# Reading an antibody interface on a Streptomyces ANTAR domain

The surface covered by this antibody Fv is a patchwork of helices and loops, with leucines and prolines beside glutamates and arginines. It belongs to an ANTAR domain-containing protein from Streptomyces. All structures and binding outcomes here are computed predictions, and none comes from an assay.

Target sequence: MESHPSIDQARGMLMTLGPCTADEAWEILVEVSQHSNTKLRAVAEELIATTEGEPLPTPVRVALGEALRRRRAATG

Starting antibody: VH: QVQLQESGGGLVQPRGSLKLSCAASGFTSSDYALNWVRQAPGKGLEWVARIRSKKRNYATYYADSVRDRFTISRDDSQSMLYLQMNNLKTEDTGIYYCVRGNKKGAFDYWGQGTTLTVSS VL: DIQLTQSPSSLAVSAGEKVTMNCKSSQNLNLLPNLPLHLAWYRQKPGQSPKLLIYWASNRESGVPDRFTGSGSGTDFTLTISSVQAEDLAVYYCKQSLTWYTFGGGTKLEIK

Structure prediction before any mutation:
């Protein structure tokens, strides 16, 4: 398995900003990728780009919001 | 002294085509995302298209209202931004602004605009 | 998509008065607690291009007078002009950049 620096960076962002565990951050990225029909590396790159002023594509934002909301409800 | 200067507007019949240009100066254009924003007569502002910086592989994005009809492009060697507009409709009438995006998610510099009129 | 509704659509005040105008987002702009709020304010004077006033909801762009104050979070944002001057005659637009770009319909400020 090859290293994916952008995926690691996006996980770190989610761990800090969520907050969440490393495993939860991975699960969020995978869920966003599946539900937005966007490759995992591309999801990670879009998330990193927001720190530099880029907006999110709508499918990615919607999928991310749902993934975060679901996890907040589960920790209740 | 960041400057953006649009040109190429004019009167076009419906279903016609026109290409807008924007000359950028006072900054390294390849470092910035560039956009087109339009304003219909007496109306508000509408984002039209964005082309990302060189770091972001010049990726392009479009508002739904213009997708498949408009093409944004850039030539950083000449510090130019373009908007090719095809299959024009009367609702495309308005002032078109060349706009620089920044790292704060804001549009920090705007050109003076060029006017497109789509009328039979 | 995220819609922005500005109110009032227009108002007229005397010079020196305080003005508050509102921008309401159809969706919460606080996607993550520590991400900046991607809400900006622009001023468009008659016959001119828009000019950036406020970014990240509350930060003034360089060169913007301190009488302009942005505030708000979530879905509700305000722009306040503490002592309106004649040169503040303009239409004011809010814009979100969380997902693509949406502008509000504008608030037209007139000076009596």
């Amino acid at each position: 398995m090859e290293s994916h620096p952008s995926i690691d960076q996006a996980r770190g962002m989610l761990m800090t900003l969520g907050p969440c565990t490393a495993d939860e951050a991975w699960e969020i990225l995978v869920e966003v990728s599946q539900h937005s029909n966007t490759k995992l590396r591309a999801v990670a790159e879009e998330l990193i780009a927001t720190t530099e002023g880029e907006p999110l594509p709508t499918p990615v934002r919607v999928a991310l919001g749902e993934a975060l909301r679901r996890r907040r409800a589960a920790t209740g | 002294q960041v400057q953006l200067q649009e040109s190429g507007g004019g009167l076009v019949q419906p279903r016609g085509s026109l290409k807008l240009s924007c000359a950028a100066s006072g900054f390294t254009s390849s470092d910035y995302a560039l956009n087109w924003v339009r304003q219909a007569p007496g109306k508000g502002l509408e984002w039209v298209a964005r082309i990302r910086s060189k770091k972001r592989n010049y990726a392009t994005y479009y508002a739904d209202s213009v997708r498949d009809r408009f093409t944004i492009s850039r030539d950083d060697s000449q510090s130019m931004l373009y908007l090719q507009m095809n299959n024009l409709k009367t609702e495309d009438t308005g002032i078109y602004y060349c706009v620089r995006g920044n790292k704060k998610g804001a549009f920090d510099y705007w050109g003076q605009g060029t006017t497109l009129t789509v009328s039979s | 998509d995220i819609q922005l509704t500005q109110s009032p659509s227009s108002l007229a005040v005397s010079a020196g008065e305080k003005v508050t105008m509102n921008c309401k987002s159809s969706q919460n702009l606080n996607l993550l607690p520590n991400l900046p709020l991607h809400l900006a304010w622009y001023r468009q004077k008659p016959g001119q291009s828009p000019k950036l006033l406020i970014y990240w909801a509350s930060n003034r762009e360089s060169g913007v007078p301190d009488r302009f104050t942005g505030s708000g979070s979530g879905t509700d944002f305000t722009l306040t002009i503490s002592s309106v001057q004649a040169e503040d005659l303009a239409v004011y637009y809010c814009k979100q950049s969380l997902t693509w770009y949406t502008f509000g319909g504008g608030t037209k400020l007139e000076i009596k």

Numbering runs sequentially along each chain. Antibody residues carry VH or VL, and unprefixed residues belong to the target. Each mutant is built from and compared with the parent sequence, the best design so far.

At the outset, basic side chains in CDR-H2 pair with E46, E52 and E54. CDR-L3 follows the stretch from P55 to R61, and CDR-L1 lies against L17, L64 and L68.

## Mutant 1

Problem: Evaluate VL L35->M with VL T99->S: is the predicted binder better, worse or equivalent?

Solution: Far better. In CDR-L1, VL L35 only grazes L17, whereas the longer, flexible methionine settles against T50. In CDR-L3, serine keeps threonine's hydrogen bonds to the L56 backbone and T58, gives up the one to the T58 backbone, and adds one to R61. Either replacement could be responsible, and both enter the parent sequence.

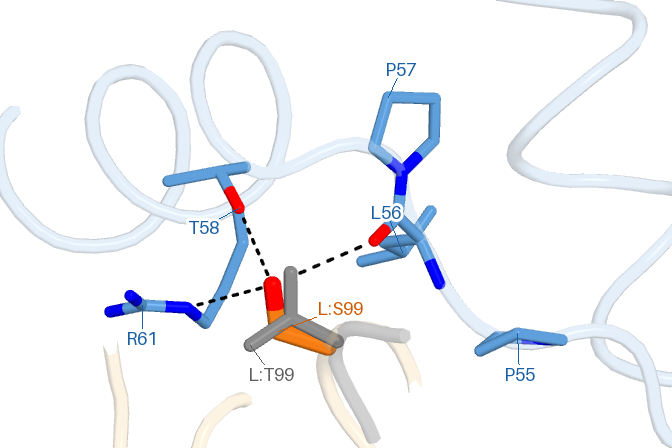
VL T99->S beside L56, T58 and R61, with the old side chain gray, the new one orange and target residues blue. Here and below, any dashes link polar atoms that lie close in one sampled model; the text follows the consensus of the predictions, so the two can differ.

## Mutant 2

Problem: Classify predicted binding after VH R50->T, VH K103->G and VL S99->W as increased, decreased or unchanged.

Solution: Greatly decreased, so the parent sequence stays. The mutant cannot be placed reliably, leaving its contacts unknown. Threonine in CDR-H2 cannot reproduce the E54 salt bridge, glycine in CDR-H3 removes a side chain resting on E52, and tryptophan may crowd the serine's site.

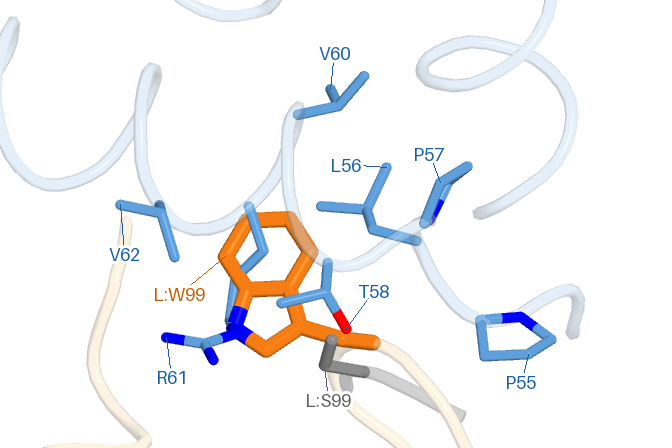
VL S99->W, overlaid on the parent's pose, near L56, T58 and R61.

## Mutant 3

Problem: Predicted gain, loss or no change from VH R50->S, VL L32->W and VL W100->F?

Solution: A large loss, and none is kept. Serine abandons the E54 salt bridge. The CDR-L1 tryptophan reaches M13 and L64 but leaves L68, while VL M35 loses T50. Phenylalanine in CDR-L3 holds P57 and bonds to L56 through its backbone, but releases P55. The new hydrophobic contacts apparently cannot offset these losses.

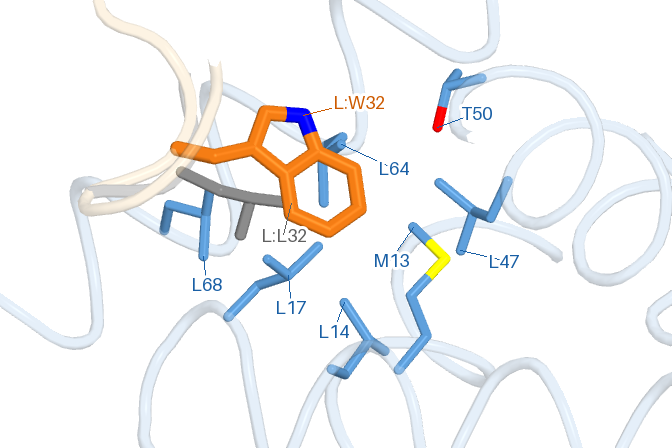
VL L32->W among M13, L14, L17, L64 and L68.

## Mutant 4

Problem: Is the antibody with VH R56->M, VL N34->I and VL L98->I expected to bind better, worse or equally well?

Solution: Far worse, and it is dropped. Methionine in CDR-H2 still touches A49, and the CDR-L3 isoleucine preserves leucine's contacts. The CDR-L1 isoleucine gains P19 but cannot make asparagine's hydrogen bond to the T16 backbone. VL S99 also loses its bond to L56. These modest changes only partly explain the drop.

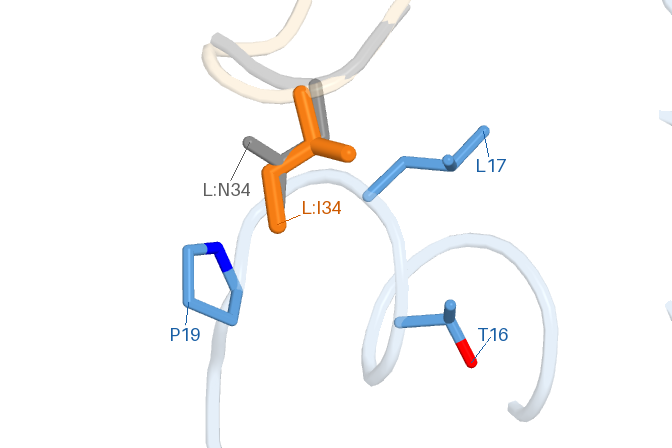
VL N34->I beside T16, L17 and P19.

## Mutant 5

Problem: Do VH R56->N, VH G101->A and VL M35->L increase, decrease or preserve modelled binding?

Solution: They decrease it sharply, and the parent sequence stands. The short asparagine hardly reaches A49, where arginine lay, and the restored leucine gives up T50. VH 101, in CDR-H3, has no lasting contact either way. Lost reach is a plausible cause, along with the missing bond from VL S99 to L56.

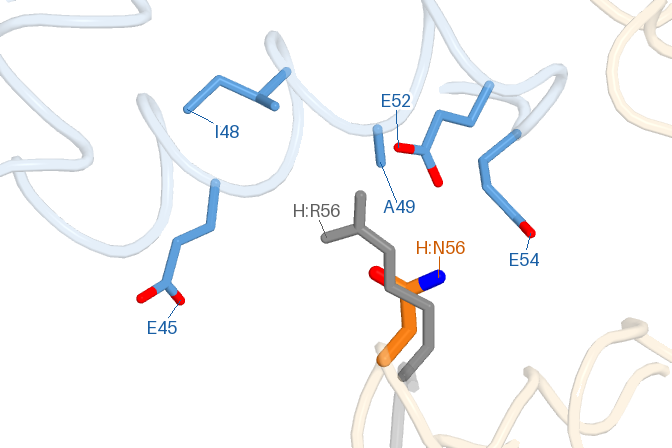
VH R56->N near A49, E52 and E54.

## Mutant 6

Problem: Gain, loss or no change in computed binding from VH R56->Y, VL P33->K and VL N34->R?

Solution: A gain. Tyrosine keeps the A49 contact, leans its ring against E54 and hydrogen-bonds to E52. In CDR-L1, proline merely rests on G18, whereas lysine touches P19 and forms backbone hydrogen bonds with L17 and G18, perhaps helped by the backbone NH that proline lacks. Arginine trades the T16 bond for contact with P19. The credit cannot be divided, and all three join the parent sequence.

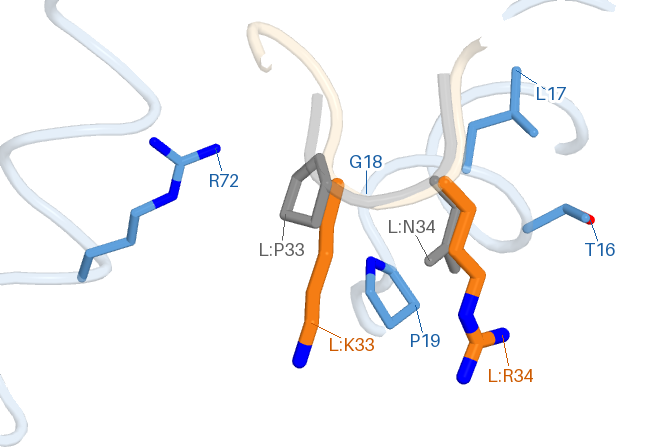
VL P33->K and VL N34->R alongside T16, L17, G18 and P19.

## Mutant 7

Problem: Evaluate VH G105->S with VL L98->A: better, worse or equivalent in the prediction?

Solution: Worse, so neither is adopted. Serine in CDR-H3 turns a faint contact with G53 into a hydrogen bond. Alanine, however, is too short to lie against R61 as leucine does, and VL S99 loses its bonds to L56 and R61. Loosening CDR-L3 seems to outweigh the additions, which include new CDR-L1 contacts with R61.

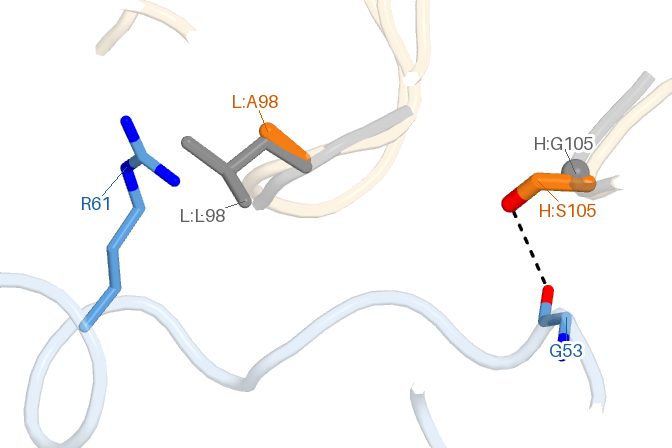
VL L98->A and VH G105->S with R61 and G53.

## Mutant 8

Problem: Classify predicted binding after VH S29->F, VL N59->T and VL W100->T as increased, decreased or unchanged.

Solution: Essentially unchanged, and the parent sequence remains. The CDR-H1 and CDR-L2 positions stay clear of the target. Threonine gives up tryptophan's contacts with P55 and P57, and CDR-H2 loses its bonds to E52. A new backbone bond to L56, with VH R50 now touching P55, may compensate.

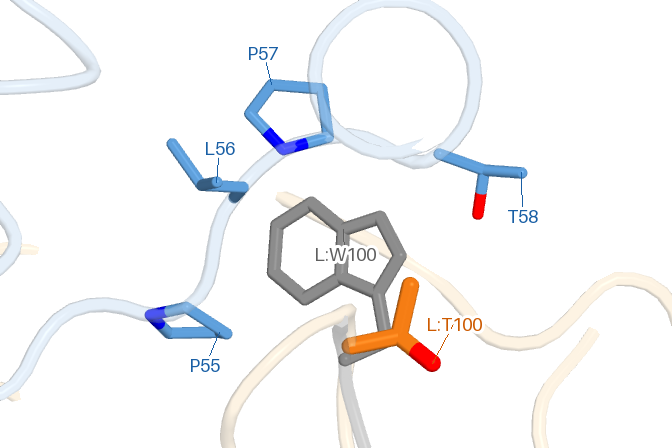
VL W100->T beside P55, L56 and P57.

## Mutant 9

Problem: Predicted gain, loss or no change from VL L32->V and VL R34->M?

Solution: A large loss, and both are discarded. Leucine spans L14, L17, G18 and L68, but the shorter valine retains only L17. Methionine lets go of P19. VL K33 also loses its backbone bonds and VL M35 leaves T50, suggesting that these CDR-L1 residues depend on one another for their fit.

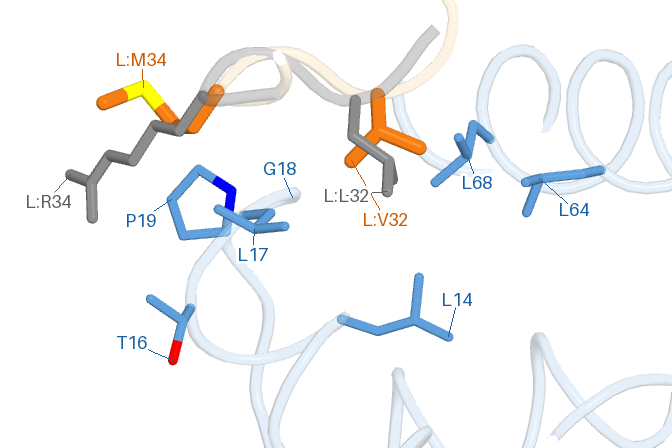
VL L32->V and VL R34->M near L14, L17, P19 and L68.

## Mutant 10

Problem: Evaluate VH S29->F, VL H38->Q and VL W100->T: is the modelled binder better, worse or equivalent?

Solution: About equivalent, leaving the parent sequence in place. VH 29 stays out of contact, and glutamine in CDR-L1 forfeits only histidine's brush with T50. Threonine again exchanges the proline contacts for a backbone bond to L56, while VH R50 meets P55. The tryptophan ring looks dispensable.

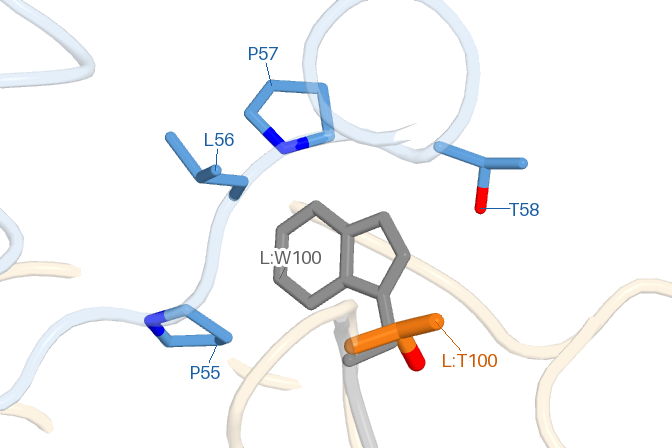
VL W100->T along the stretch from P55 to T58.

## Mutant 11

Problem: Is expected binding increased, decreased or unchanged by VH R50->I, VL S97->G and VL S99->H?

Solution: Greatly decreased, and nothing carries forward. Isoleucine has no charge to pair with E54. Histidine bonds to T58 in place of serine's partners, L56 and R61, and both VL L98 and framework residue VL I2 lose R61. VL 97, in CDR-L3, only skims P55 either way, so the other two replacements are likelier causes.

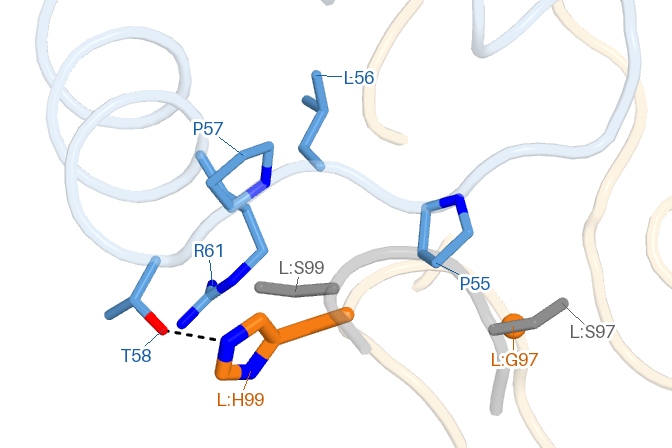
VL S99->H and VL S97->G near P55, L56, T58 and R61.

## Mutant 12

Problem: Gain, loss or no change in predicted binding from VH R52->G, VH K103->N and VL R34->L?

Solution: A loss, so the parent sequence holds. Glycine in CDR-H2 erases the salt bridges to E46 and E54, probably at some cost. Asparagine preserves lysine's E52 contact and backbone bond to G53. Leucine keeps L17 but misses P19.

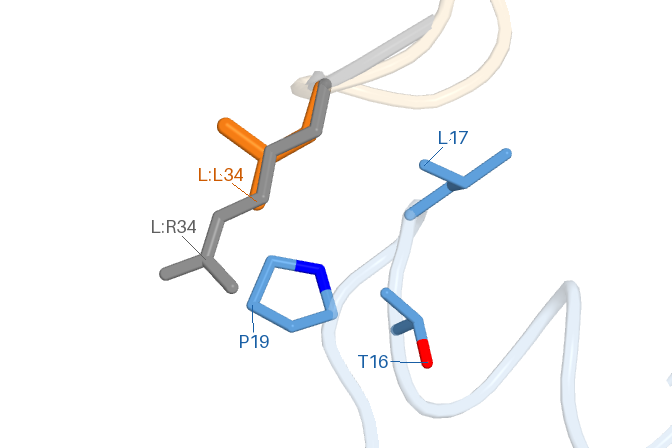
VL R34->L beside T16, L17 and P19.

## Mutant 13

Problem: Do VH R50->P, VL L31->F and VL S99->T make a better, worse or equivalent binder in the model?

Solution: A far worse one, which is set aside. The antibody shifts on the target. Proline touches P55 but loses the E54 salt bridge. In CDR-L1, phenylalanine keeps L64 and adds I28 and L68, without leucine's backbone bond to R72. Threonine leaves L56 and R61 for L64. Since threonine bonds to L56 in the starting antibody, this probably reflects the shifted pose.

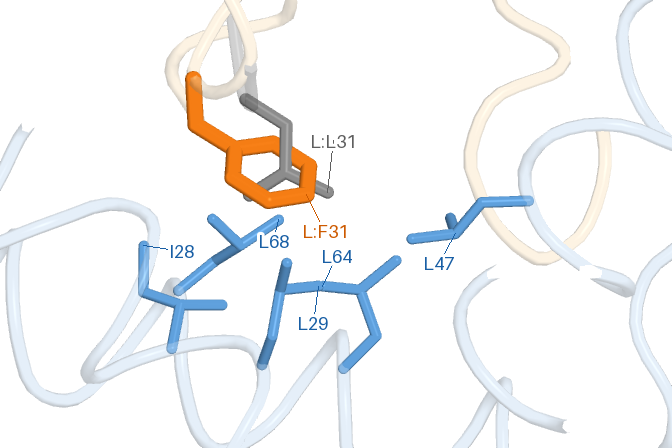
VL L31->F near I28, L64 and L68, with the parent overlaid on the mutant's pose.

## Mutant 14

Problem: Classify the computed effect of VL R34->N with VL W100->G on binding as increased, decreased or unchanged.

Solution: Roughly unchanged, and the parent sequence is retained. Asparagine loses P19 but recovers the T16 hydrogen bond, apparently a fair exchange. Glycine leaves only faint contact with P55 and L56, and VH R50 again meets P55. Even removing the VL 100 side chain is tolerated here.

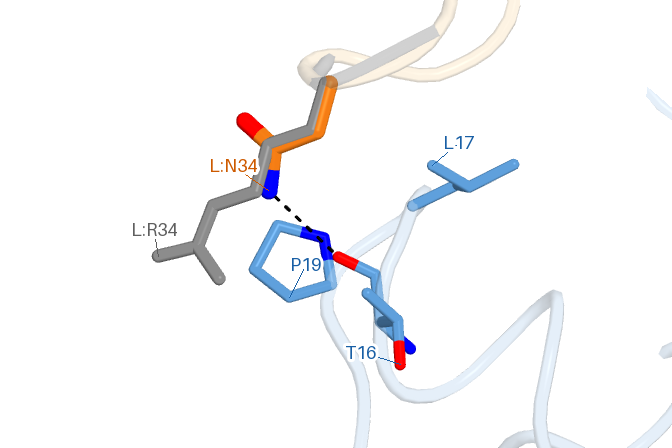
VL R34->N beside T16, L17 and P19.

## Mutant 15

Problem: Predicted gain, loss or no change from VL L31->Y and VL R34->L?

Solution: A large loss, and neither is kept. Tyrosine rests on G65, giving up L64 and the bond to R72. The new leucine loses P19 and the backbone bond to L17, while VL L32 slips from L14 and G18. The bulky ring may push CDR-L1 out of position, though the leucine could also contribute.

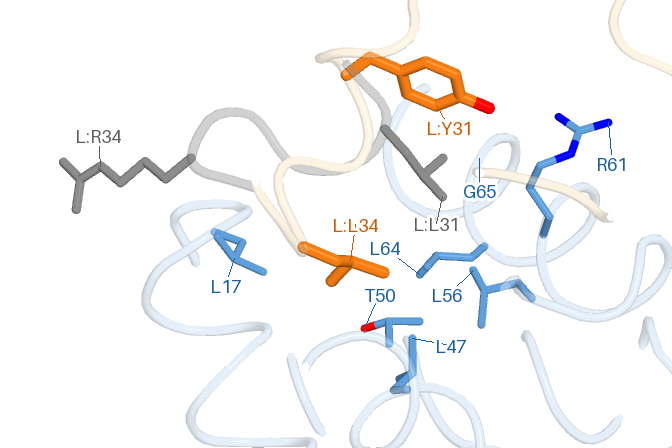
VL L31->Y and VL R34->L near L17, L64 and G65.

## Mutant 16

Problem: Evaluate VL L31->R with VL S99->K: better, worse or equivalent predicted binding?

Solution: Far worse, so the parent sequence stays. Arginine loses the L64 contact and only brushes L68 and R72. Lysine swaps serine's hydrogen bonds for a positive charge close to R61. Repulsion and lost hydrophobic contact are both plausible causes.

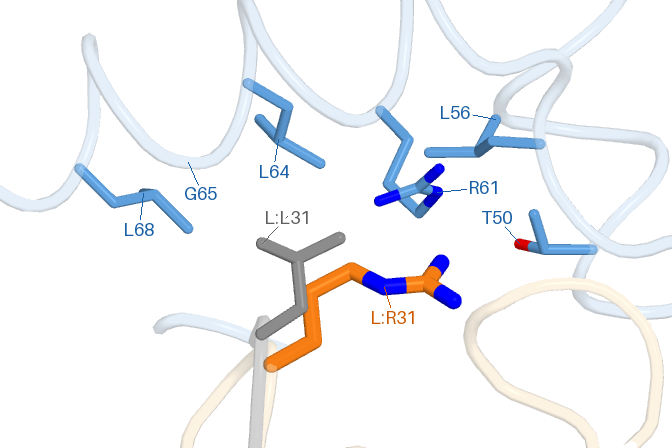
VL L31->R near R61, L64, G65 and L68.

## Mutant 17

Problem: Is modelled binding increased, decreased or unchanged by VL R34->N and VL M35->L?

Solution: Decreased, and both are dropped. Asparagine again trades P19 for T16, and leucine scarcely reaches T50. The same asparagine is tolerated in mutant 14, so losing methionine is the likelier cause, although that mutant also differs at VL 100.

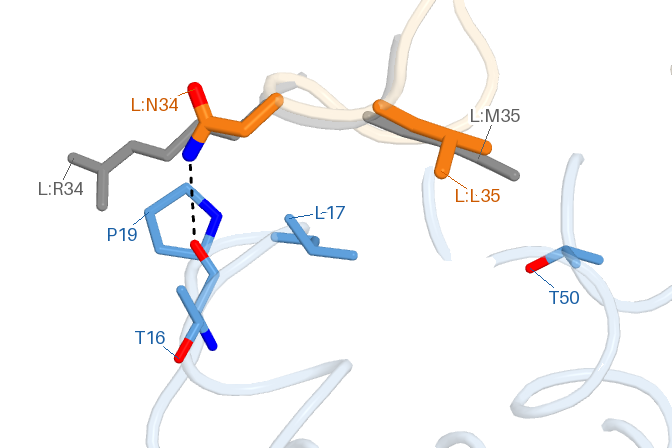
VL R34->N and VL M35->L near T16, L17, P19 and T50.

## What the predictions favor

The best design is mutant 6, predicted with a confident interface to bind far better than the starting antibody. It carries VH R56->Y, VL P33->K, VL N34->R, VL L35->M and VL T99->S.

Final antibody: VH: QVQLQESGGGLVQPRGSLKLSCAASGFTSSDYALNWVRQAPGKGLEWVARIRSKKYNYATYYADSVRDRFTISRDDSQSMLYLQMNNLKTEDTGIYYCVRGNKKGAFDYWGQGTTLTVSS VL: DIQLTQSPSSLAVSAGEKVTMNCKSSQNLNLLKRMPLHLAWYRQKPGQSPKLLIYWASNRESGVPDRFTGSGSGTDFTLTISSVQAEDLAVYYCKQSLSWYTFGGGTKLEIK

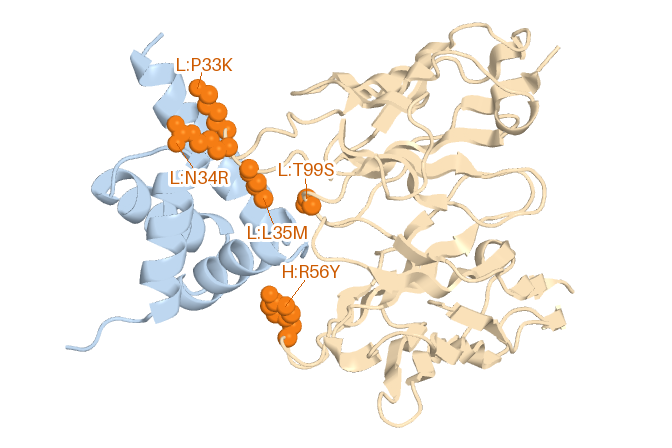
The whole final complex, with the target pale blue, the antibody pale orange and side chains that differ from the start as orange spheres.

Because replacements always come in groups, these preferences are inferences. Against E46 and E54, the predictions favor arginines at VH 50 and VH 52, with tyrosine at VH 56 spanning A49, E52 and E54.

The hydrophobic patch around L14, L17, L64 and L68 suits leucines at VL 31 and VL 32. Beside them, the predictions favor lysine at VL 33, polar arginine or asparagine at VL 34, and methionine at VL 35 to reach T50. Along L56 and R61, they favor leucine at VL 98 and a small hydrogen-bonding serine at VL 99. VL 100 appears permissive, as do noncontacting positions such as VH 29.

The changes to avoid, by these predictions, are removing the arginines at VH 50 and VH 52, putting aromatic rings at VL 31 or VL 32, shortening VL 32 or VL 98, making VL 34 hydrophobic, and placing bulk or positive charge at VL 99 next to R61.